# Antibody loops against a Marinimicrobia ABM domain

The target is an ABM domain-containing protein from a Marinimicrobia bacterium: MSCIVIADFFVKPGGSEEFMEWANNDIFPGTRDYEGNVSIEAYVNQDDENQITFYEEWESRKHHEVYLEFRGTDGTMDYIEKMSENPPNIRYFDK

The starting Fv, numbered sequentially along its heavy (H:) and light (L:) chains: VH: EVKLVESGGGLVKPGGSLKLSCAASGFTFSSSTMSWIRQTPEKRLEWVATIPSVGDFTYYPDSVKGRFTISKDNARNTLYLQMSSLRSGDTALYYCTRFDEKKGAMDVWGQGTTVTVSS VL: DVLMTQTPLSLPVSLGDQASISCRSSQSSLFGDVSGNLEWYLQKPGQSPKLLIYKVSNRASGVPDRFSGSGSGTDFTLKISRVEAEDLGVYYCFQMLRRTATFGSGTKLEIK

Predicted structure:
């Protein structure tokens, strides 16, 4: 059964355009090619321009956890930390 | 064919400096995580430095932090290791490695270049 | 920094024997049983190390199915079901975590 992942990011003021561009151009192509990814899209919160949400579908929660382990080693998590006021919030749902 | 060729090793006195090079071909160099790994005379493998594919970060163990600098020249497809304040414990065969993006593992290694630190 | 304890340091075998090598990390990965960064490498005499196993249990291309990896959390094992002469050499475990990486001390697989 597939898994929906909702990841909320809390970007430093003025950084949302850069974060969205980076995600769409530099990260998401690799994510969509990663084993178990079904889809990923990013959205800016209309009520808070500094909040960005990734809406993701994966074949399973474990596929996403393996993917996050990879992103922990390629610099992605450090880049997100640099761009963010607060740590991201990640939630998992049944589809 | 993916290839990594290290060079720049040699004999150097304690306290000296040396710059290693790793010529890369057959893959997208600019988007690859790469590392330096060394093998001591006792045949231990030691991680020395990583430059990840995302951002402009560099990572080192405490044993070399502040003395070694990993860098990339994307225009020349070359990875570097600048070593300074060398000491006898730095004597080793230095390998350049590339991480496969999907495996997350060092699937390509060079042949190594030898650094000897001796008075 | 992460410590990797590898046992045994020397493993004498007869051809055809089963061999087992253990690796223990001082630090767990983010999700324990899905560490994609625990790897095994084999170095034969005069050669560079070569990847055998990645993400705990996945065999690299061209690696025979007599090699298998397992483990979770901090404890990992490499097994060789029937040792052949081409399997002799030094085996190293390796783990890359956020901002750090560590090799085990090595296990020399050799003939009795």
């Amino acid at each position: 059964m597939s898994c929906i992942v909702i990841a909320d990011f809390f970007v430093k003021p003025g950084g949302s355009e850069e974060f969205m561009e980076w995600a769409n151009n530099d990260i998401f192509p690799g994510t969509r090619d990663y084993e178990g990814n079904v889809s990923i899209e990013a959205y800016v919160n209309q009520d808070d321009e500094n909040q960005i949400t990734f809406y993701e579908e994966w074949e399973s929660r474990k596929h996403h956890e393996v993917y996050l382990e990879f992103r922990g080693t390629d610099g992605t998590m450090d880049y997100i930390e640099k761009m963010s006021e607060n740590p991201p919030n990640i939630r998992y749902f049944d589809k | 064919e993916v290839k990594l060729v290290e060079s720049g090793g040699g004999l150097v006195k304690p306290g000296g400096s040396l710059k290693l090079s790793c010529a890369a071909s057959g893959f997208t160099f600019s988007s690859s995580t790469m590392s330096w790994i060394r093998q001591t005379p006792e045949k231990r493998l030691e991680w020395v430095a990583t430059i990840p594919s995302v951002g402009d970060f560099t990572y080192y163990p405490d044993s070399v932090k502040g003395r070694f600098t990993i860098s990339k020249d994307n225009a020349r497809n070359t990875l570097y290791l600048q070593m300074s304040s060398l000491r006898s414990g730095d004597t080793a065969l230095y390998y350049c490695t590339r991480f496969d993006e999907k495996k997350g593992a060092m699937d390509v290694w060079g042949q190594g270049t030898t650094v000897t630190v001796s008075s | 920094d992460v410590l990797m304890t590898q046992t045994p340091l020397s493993l004498p075998v007869s051809l055809g024997d089963q061999a087992s090598i253990s690796c223990r990390s001082s630090q767990s990965s983010l999700f324990g049983d899905v560490s994609g960064n625990l790897e095994w490498y084999l170095q034969k005499p005069g050669q560079s190390p070569k990847l055998l196993i990645y993400k705990v249990s996945n065999r690299a291309s061209g690696v025979p199915d007599r090699f298998s990896g397992s483990g979770s959390g901090t404890d990992f094992t490499l097994k060789i079901s029937r040792v052949e002469a081409e399997d002799l050499g030094v085996y190293y475990c390796f783990q890359m975590l956020r901002r750090t990486a560590t090799f085990g001390s090595g296990t020399k697989l050799e003939i009795k």

All structures and effects on binding are computed, not measured by experiment.

## The loops facing target Asp78 and Asp33

Q: What happens to binding with H:Thr33 to Ile and H:Phe57 to Pro?

A: It is predicted to get much weaker. H:Thr33 only grazes target Asp74, while H:Phe57 packs against target Asp78 and Tyr79. The variant has no reliable pose. Proline removes the aromatic ring and constrains the backbone, a plausible cause, though either mutation could contribute.

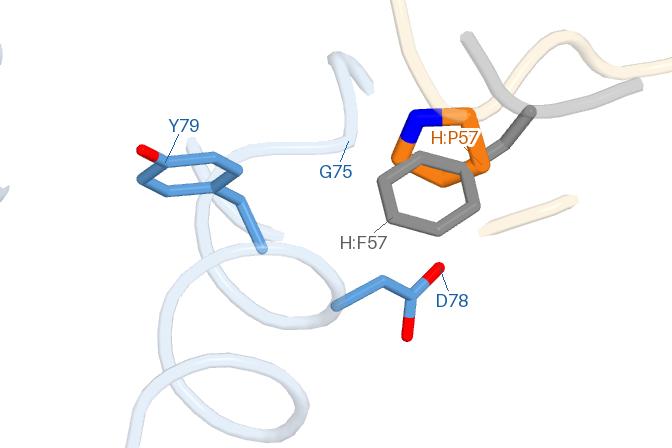
H:Phe57 to Pro beside target Asp78 and Tyr79, with the old side chain gray, the new one orange and target residues blue. Here and below, any dashes link polar atoms that lie close in one sampled model; the text follows the consensus of the predictions, so the two can differ.

Q: Is the variant with L:Ser29 to Tyr and L:Arg98 to Lys a poorer binder than the parent sequence?

A: Yes, a far poorer one in the prediction. L:Ser29 brushes target Glu69, and L:Arg98 touches Met77 and forms salt bridges with Asp78 and Glu81. The variant cannot be placed with confidence. Lysine keeps the charge but may bridge two carboxylates less well, or the tyrosine may be too bulky.

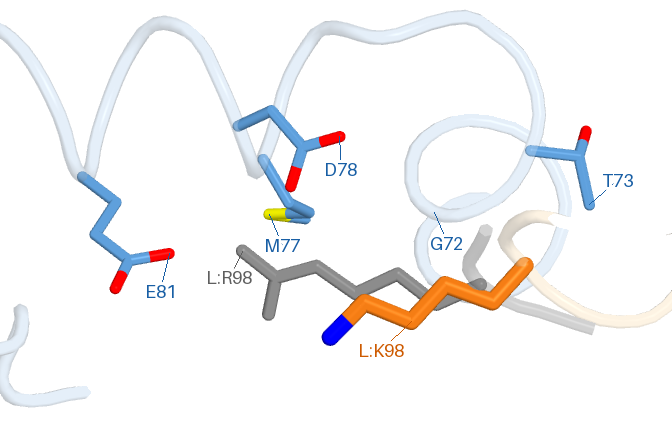
L:Arg98 to Lys near target Met77, Asp78 and Glu81.

Q: How would H:Lys102 to Ser and L:Asp33 to Gln change the interaction?

A: They would weaken it, the model suggests. Serine gives up the lysine's salt bridge to target Asp33, and L:33 makes no lasting contact before or after. The lost charge pair may outweigh a new backbone hydrogen bond from L:Gly36 to target Glu69.

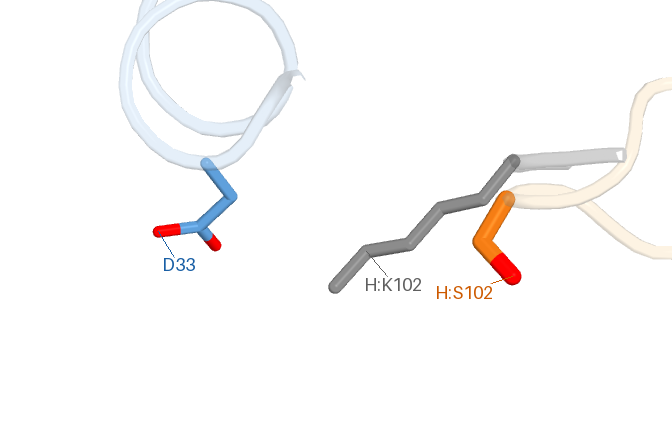
H:Lys102 to Ser near target Asp33.

## CDR-H2 and CDR-L3 along the Asp74 to Glu81 stretch

Q: Should I worry that H:Ser53 to Arg might wreck binding?

A: No, it is predicted to enhance it. Serine hardly reaches target Asp74. Arginine forms a salt bridge and a backbone hydrogen bond with that residue, and also bonds to the backbone of Asp26. A long, positive side chain seems to suit this acidic spot, despite target Arg71 nearby and two lost light-chain contacts. H:Arg53 joins the parent sequence.

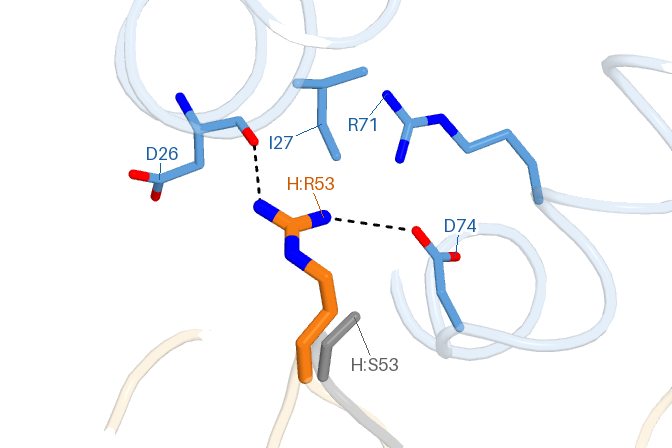
H:Ser53 to Arg among target Asp26, Arg71 and Asp74.

Q: Would you expect L:Leu97 to Asn and L:Arg98 to Tyr to destabilise the complex?

A: Yes, it is predicted to be severely destabilised. The leucine only skims target Gly72 and Thr73, but the arginine pairs with Asp78 and Glu81. No dependable pose emerges. Neutral tyrosine cannot make those salt bridges, which makes it the likelier cause.

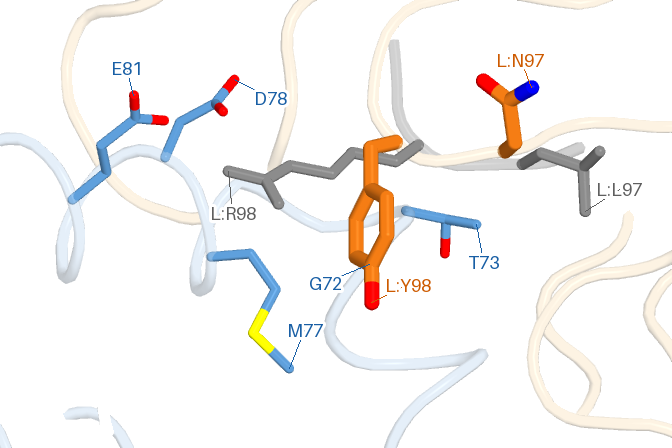
L:Leu97 to Asn and L:Arg98 to Tyr near target Gly72, Thr73, Asp78 and Glu81.

Q: Are H:Val54 to Glu and L:Arg99 to Gly predicted to strengthen or weaken binding?

A: To weaken it greatly. H:Val54 nestles among target Trp22, Asp74, Gly75, Thr76 and Tyr79, while L:Arg99 pairs with Asp78 and Glu81. The variant's placement is uncertain. Putting a charge in a partly aromatic pocket could do this, as could removing two salt bridges.

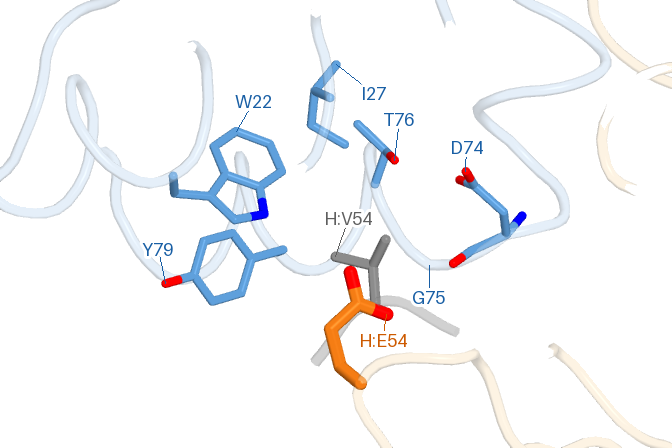
H:Val54 to Glu, laid onto the parent's pose, among target Trp22, Asp74 and Tyr79.

## CDR-H3 and its neighbouring loops

Q: What happens to binding with H:Glu101 to Gln and L:Val34 to Pro?

A: It is predicted to improve. Glutamine gives up a salt bridge to target Arg71 and only grazes Phe70. Valine packs on target Lys62 and Val66, whereas proline rests on Glu69. L:Asp33 gains a backbone hydrogen bond to target Glu65, L:Phe31 reaches Met77 and H:Phe57 reaches Lys82, though L:Asn37 lets go of Glu69. Proline may reshape CDR-L1 favorably, but the credit cannot be divided. Both mutations are kept.

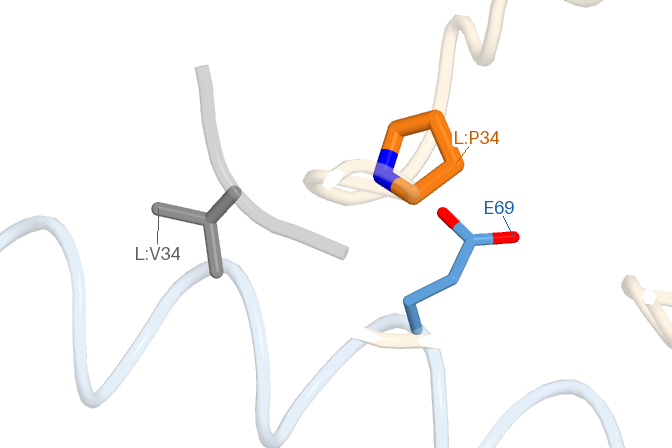
L:Val34 to Pro beside target Glu69, with the old binder laid onto the new pose.

Q: Is the variant with H:Phe29 to Ile and H:Phe99 to Arg a poorer binder than the parent sequence?

A: No, it is predicted to be a better one. Neither position touches the target steadily, before or after, and H:Lys102 even loses its salt bridge to target Asp33. The contacts do not explain the gain. Both mutations are carried forward.

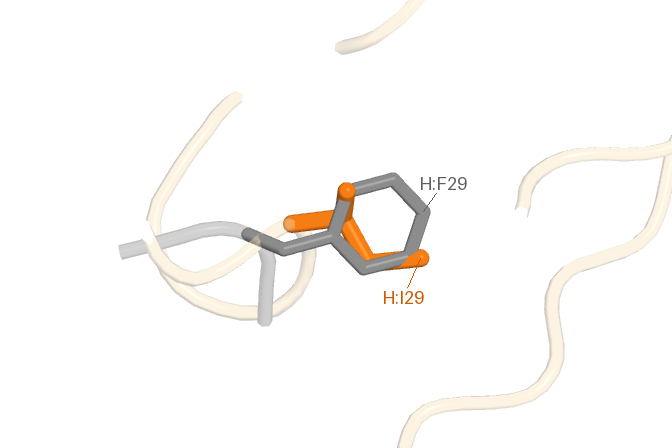
H:Phe29 to Ile, with no target residue close enough to be drawn.

## CDR-H2 and CDR-L1 near target Lys82 and Lys62

Q: How would H:Phe57 to Tyr and L:Ser35 to Asp change the interaction?

A: They are expected to weaken it sharply. Phenylalanine packs against target Asp78, Tyr79 and Lys82, but tyrosine keeps only Asp78. Aspartate loses the serine's hydrogen bond to target Lys62 and, despite its opposite charge, forms no salt bridge. A few contacts gained elsewhere apparently fail to compensate.

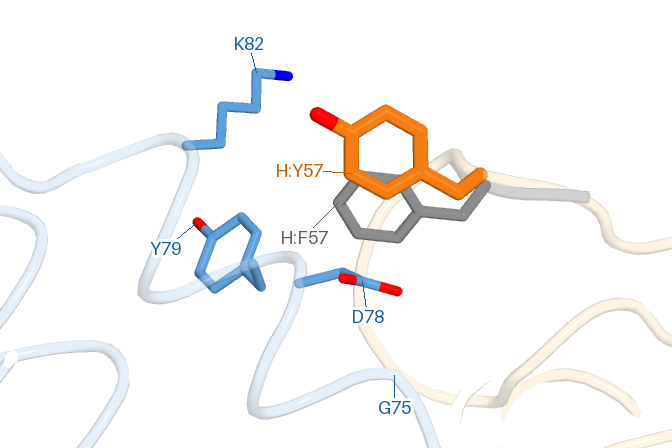
H:Phe57 to Tyr beside target Asp78, Tyr79 and Lys82.

Q: Is there reason to fear H:Asp56 to Glu and L:Pro34 to Leu?

A: Yes, binding is predicted to worsen. The longer glutamate loses the aspartate's salt bridge to target Lys82. Leucine packs on target Lys62 instead of Glu69, and L:Gly32 loses its backbone hydrogen bond to Glu69. Side-chain length at H:56 and loop shape at L:34 may both matter.

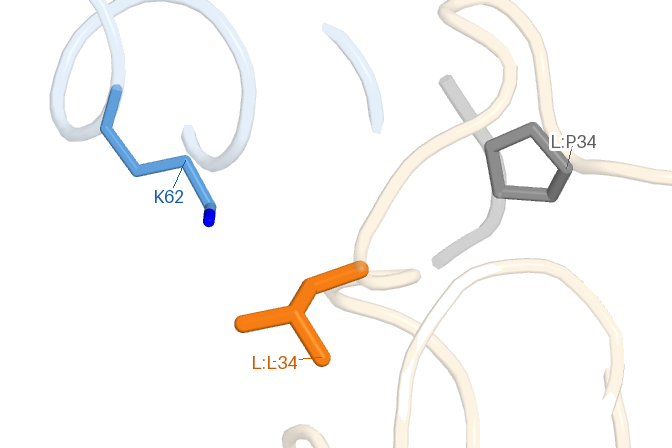
L:Pro34 to Leu near target Lys62, with the old binder laid onto the new pose.

Q: Would you expect H:Gly55 to Arg and L:Asp33 to Asn to destabilise the complex?

A: Yes, markedly so in the model. Glycine just touches target Tyr79, and arginine finds no partner. L:Asp33 now pairs with target Lys62, bonds to the backbone of Glu65 and packs on Glu65 and Val66, whereas asparagine makes only glancing contacts. H:Arg53 also loses a salt bridge the parent has with target Asp26. The lost charge at L:33 may be responsible, as may strain from replacing a loop glycine.

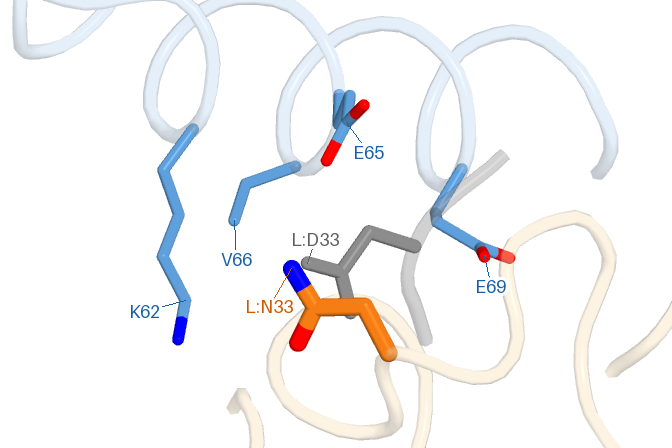
L:Asp33 to Asn near target Lys62, Glu65 and Val66.

Q: Is H:Phe57 to Tyr, on its own, predicted to strengthen or weaken binding?

A: To weaken it. The ring again loses target Tyr79 and Lys82, suggesting that the added hydroxyl fits poorly. The drop is smaller than with L:Ser35 to Asp included, so that mutation probably carries its own cost.

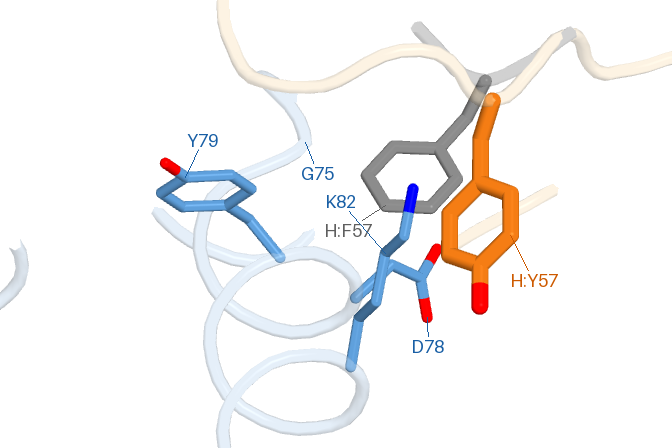
H:Phe57 to Tyr against target Asp78, Tyr79 and Lys82.

## Side chains around target Trp22, Asp74 and Met77

Q: What happens to binding with H:Val54 to Leu?

A: It is predicted to get weaker. Leucine keeps the backbone hydrogen bond to target Asp74 and the packing on Gly75 and Thr76, but no longer packs on Trp22, Asp74 or Tyr79. The pocket seems to need valine's compact shape as well as its hydrophobicity.

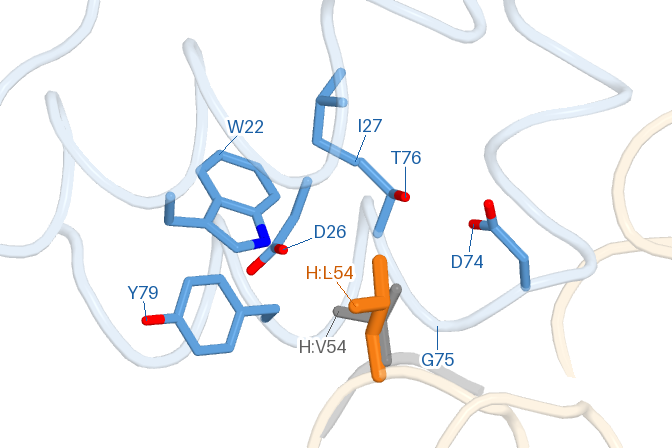
H:Val54 to Leu among target Trp22, Gly75, Thr76 and Tyr79.

Q: Is the variant with H:Tyr59 to Val and L:Arg98 to Trp a poorer binder than the parent sequence?

A: Yes, it is computed to be poorer. Valine loses the tyrosine's packing and hydrogen bond with target Asp78. Tryptophan still packs on Gly72 and Met77 and hydrogen-bonds to Asp78 and Glu69, but the arginine's two salt bridges are gone. Both mutations plausibly loosen the hold on Asp78.

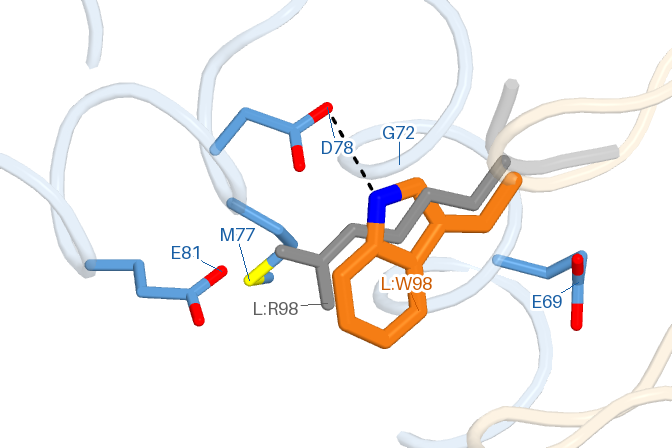
L:Arg98 to Trp near target Met77, Asp78 and Glu81.

Q: How would H:Arg53 to Glu and L:Phe31 to Gly change the interaction?

A: They are predicted to weaken it drastically. Salt bridges to target Asp26 and Asp74 give way to a negative charge beside Asp74. Glycine loses the ring's packing on target Leu68 and Met77, and L:Ser29 and L:Gly32 release Glu69. Repulsion and lost packing probably both contribute.

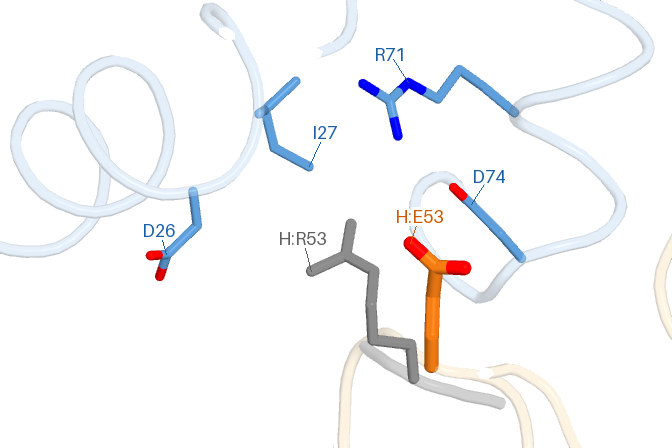
H:Arg53 to Glu among target Asp26, Arg71 and Asp74.

## What the target wants

The best design carries H:Ile29, H:Arg53, H:Arg99, H:Gln101 and L:Pro34. It has a confident modelled interface and is predicted to bind far better than the starting Fv: VH: EVKLVESGGGLVKPGGSLKLSCAASGFTISSSTMSWIRQTPEKRLEWVATIPRVGDFTYYPDSVKGRFTISKDNARNTLYLQMSSLRSGDTALYYCTRRDQKKGAMDVWGQGTTVTVSS VL: DVLMTQTPLSLPVSLGDQASISCRSSQSSLFGDPSGNLEWYLQKPGQSPKLLIYKVSNRASGVPDRFSGSGSGTDFTLKISRVEAEDLGVYYCFQMLRRTATFGSGTKLEIK

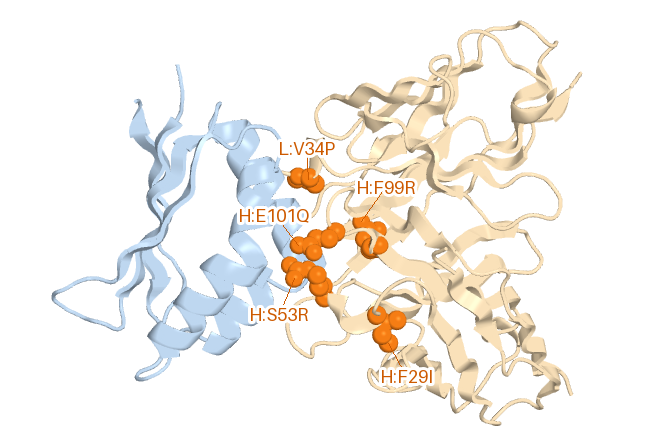
The whole final complex, with the target pale blue, the binder pale orange and side chains that differ from the start as orange spheres.

The predictions favor arginines facing the target's acidic patches: H:Arg53 at Asp26 and Asp74, and L:Arg98 and L:Arg99 at Asp78 and Glu81, with H:Tyr59 also holding Asp78. They favor closely fitted nonpolar groups, with H:Val54 between target Trp22 and Tyr79, H:Phe57 on Tyr79 and Lys82, and L:Phe31 on Leu68 and Met77. Short acids suit the target's lysines, H:Asp56 at Lys82 and L:Asp33 at Lys62, while L:Pro34 accompanies a CDR-L1 shape that grips target Glu65 and Glu69.

The evidence is firmest for H:53, H:54 and H:57, each tested alone. The predictions argue against acids at H:53 or H:54, against replacing the CDR-L3 arginines, and against assuming that a similar side chain will do, since even leucine at H:54 and tyrosine at H:57 cost predicted binding.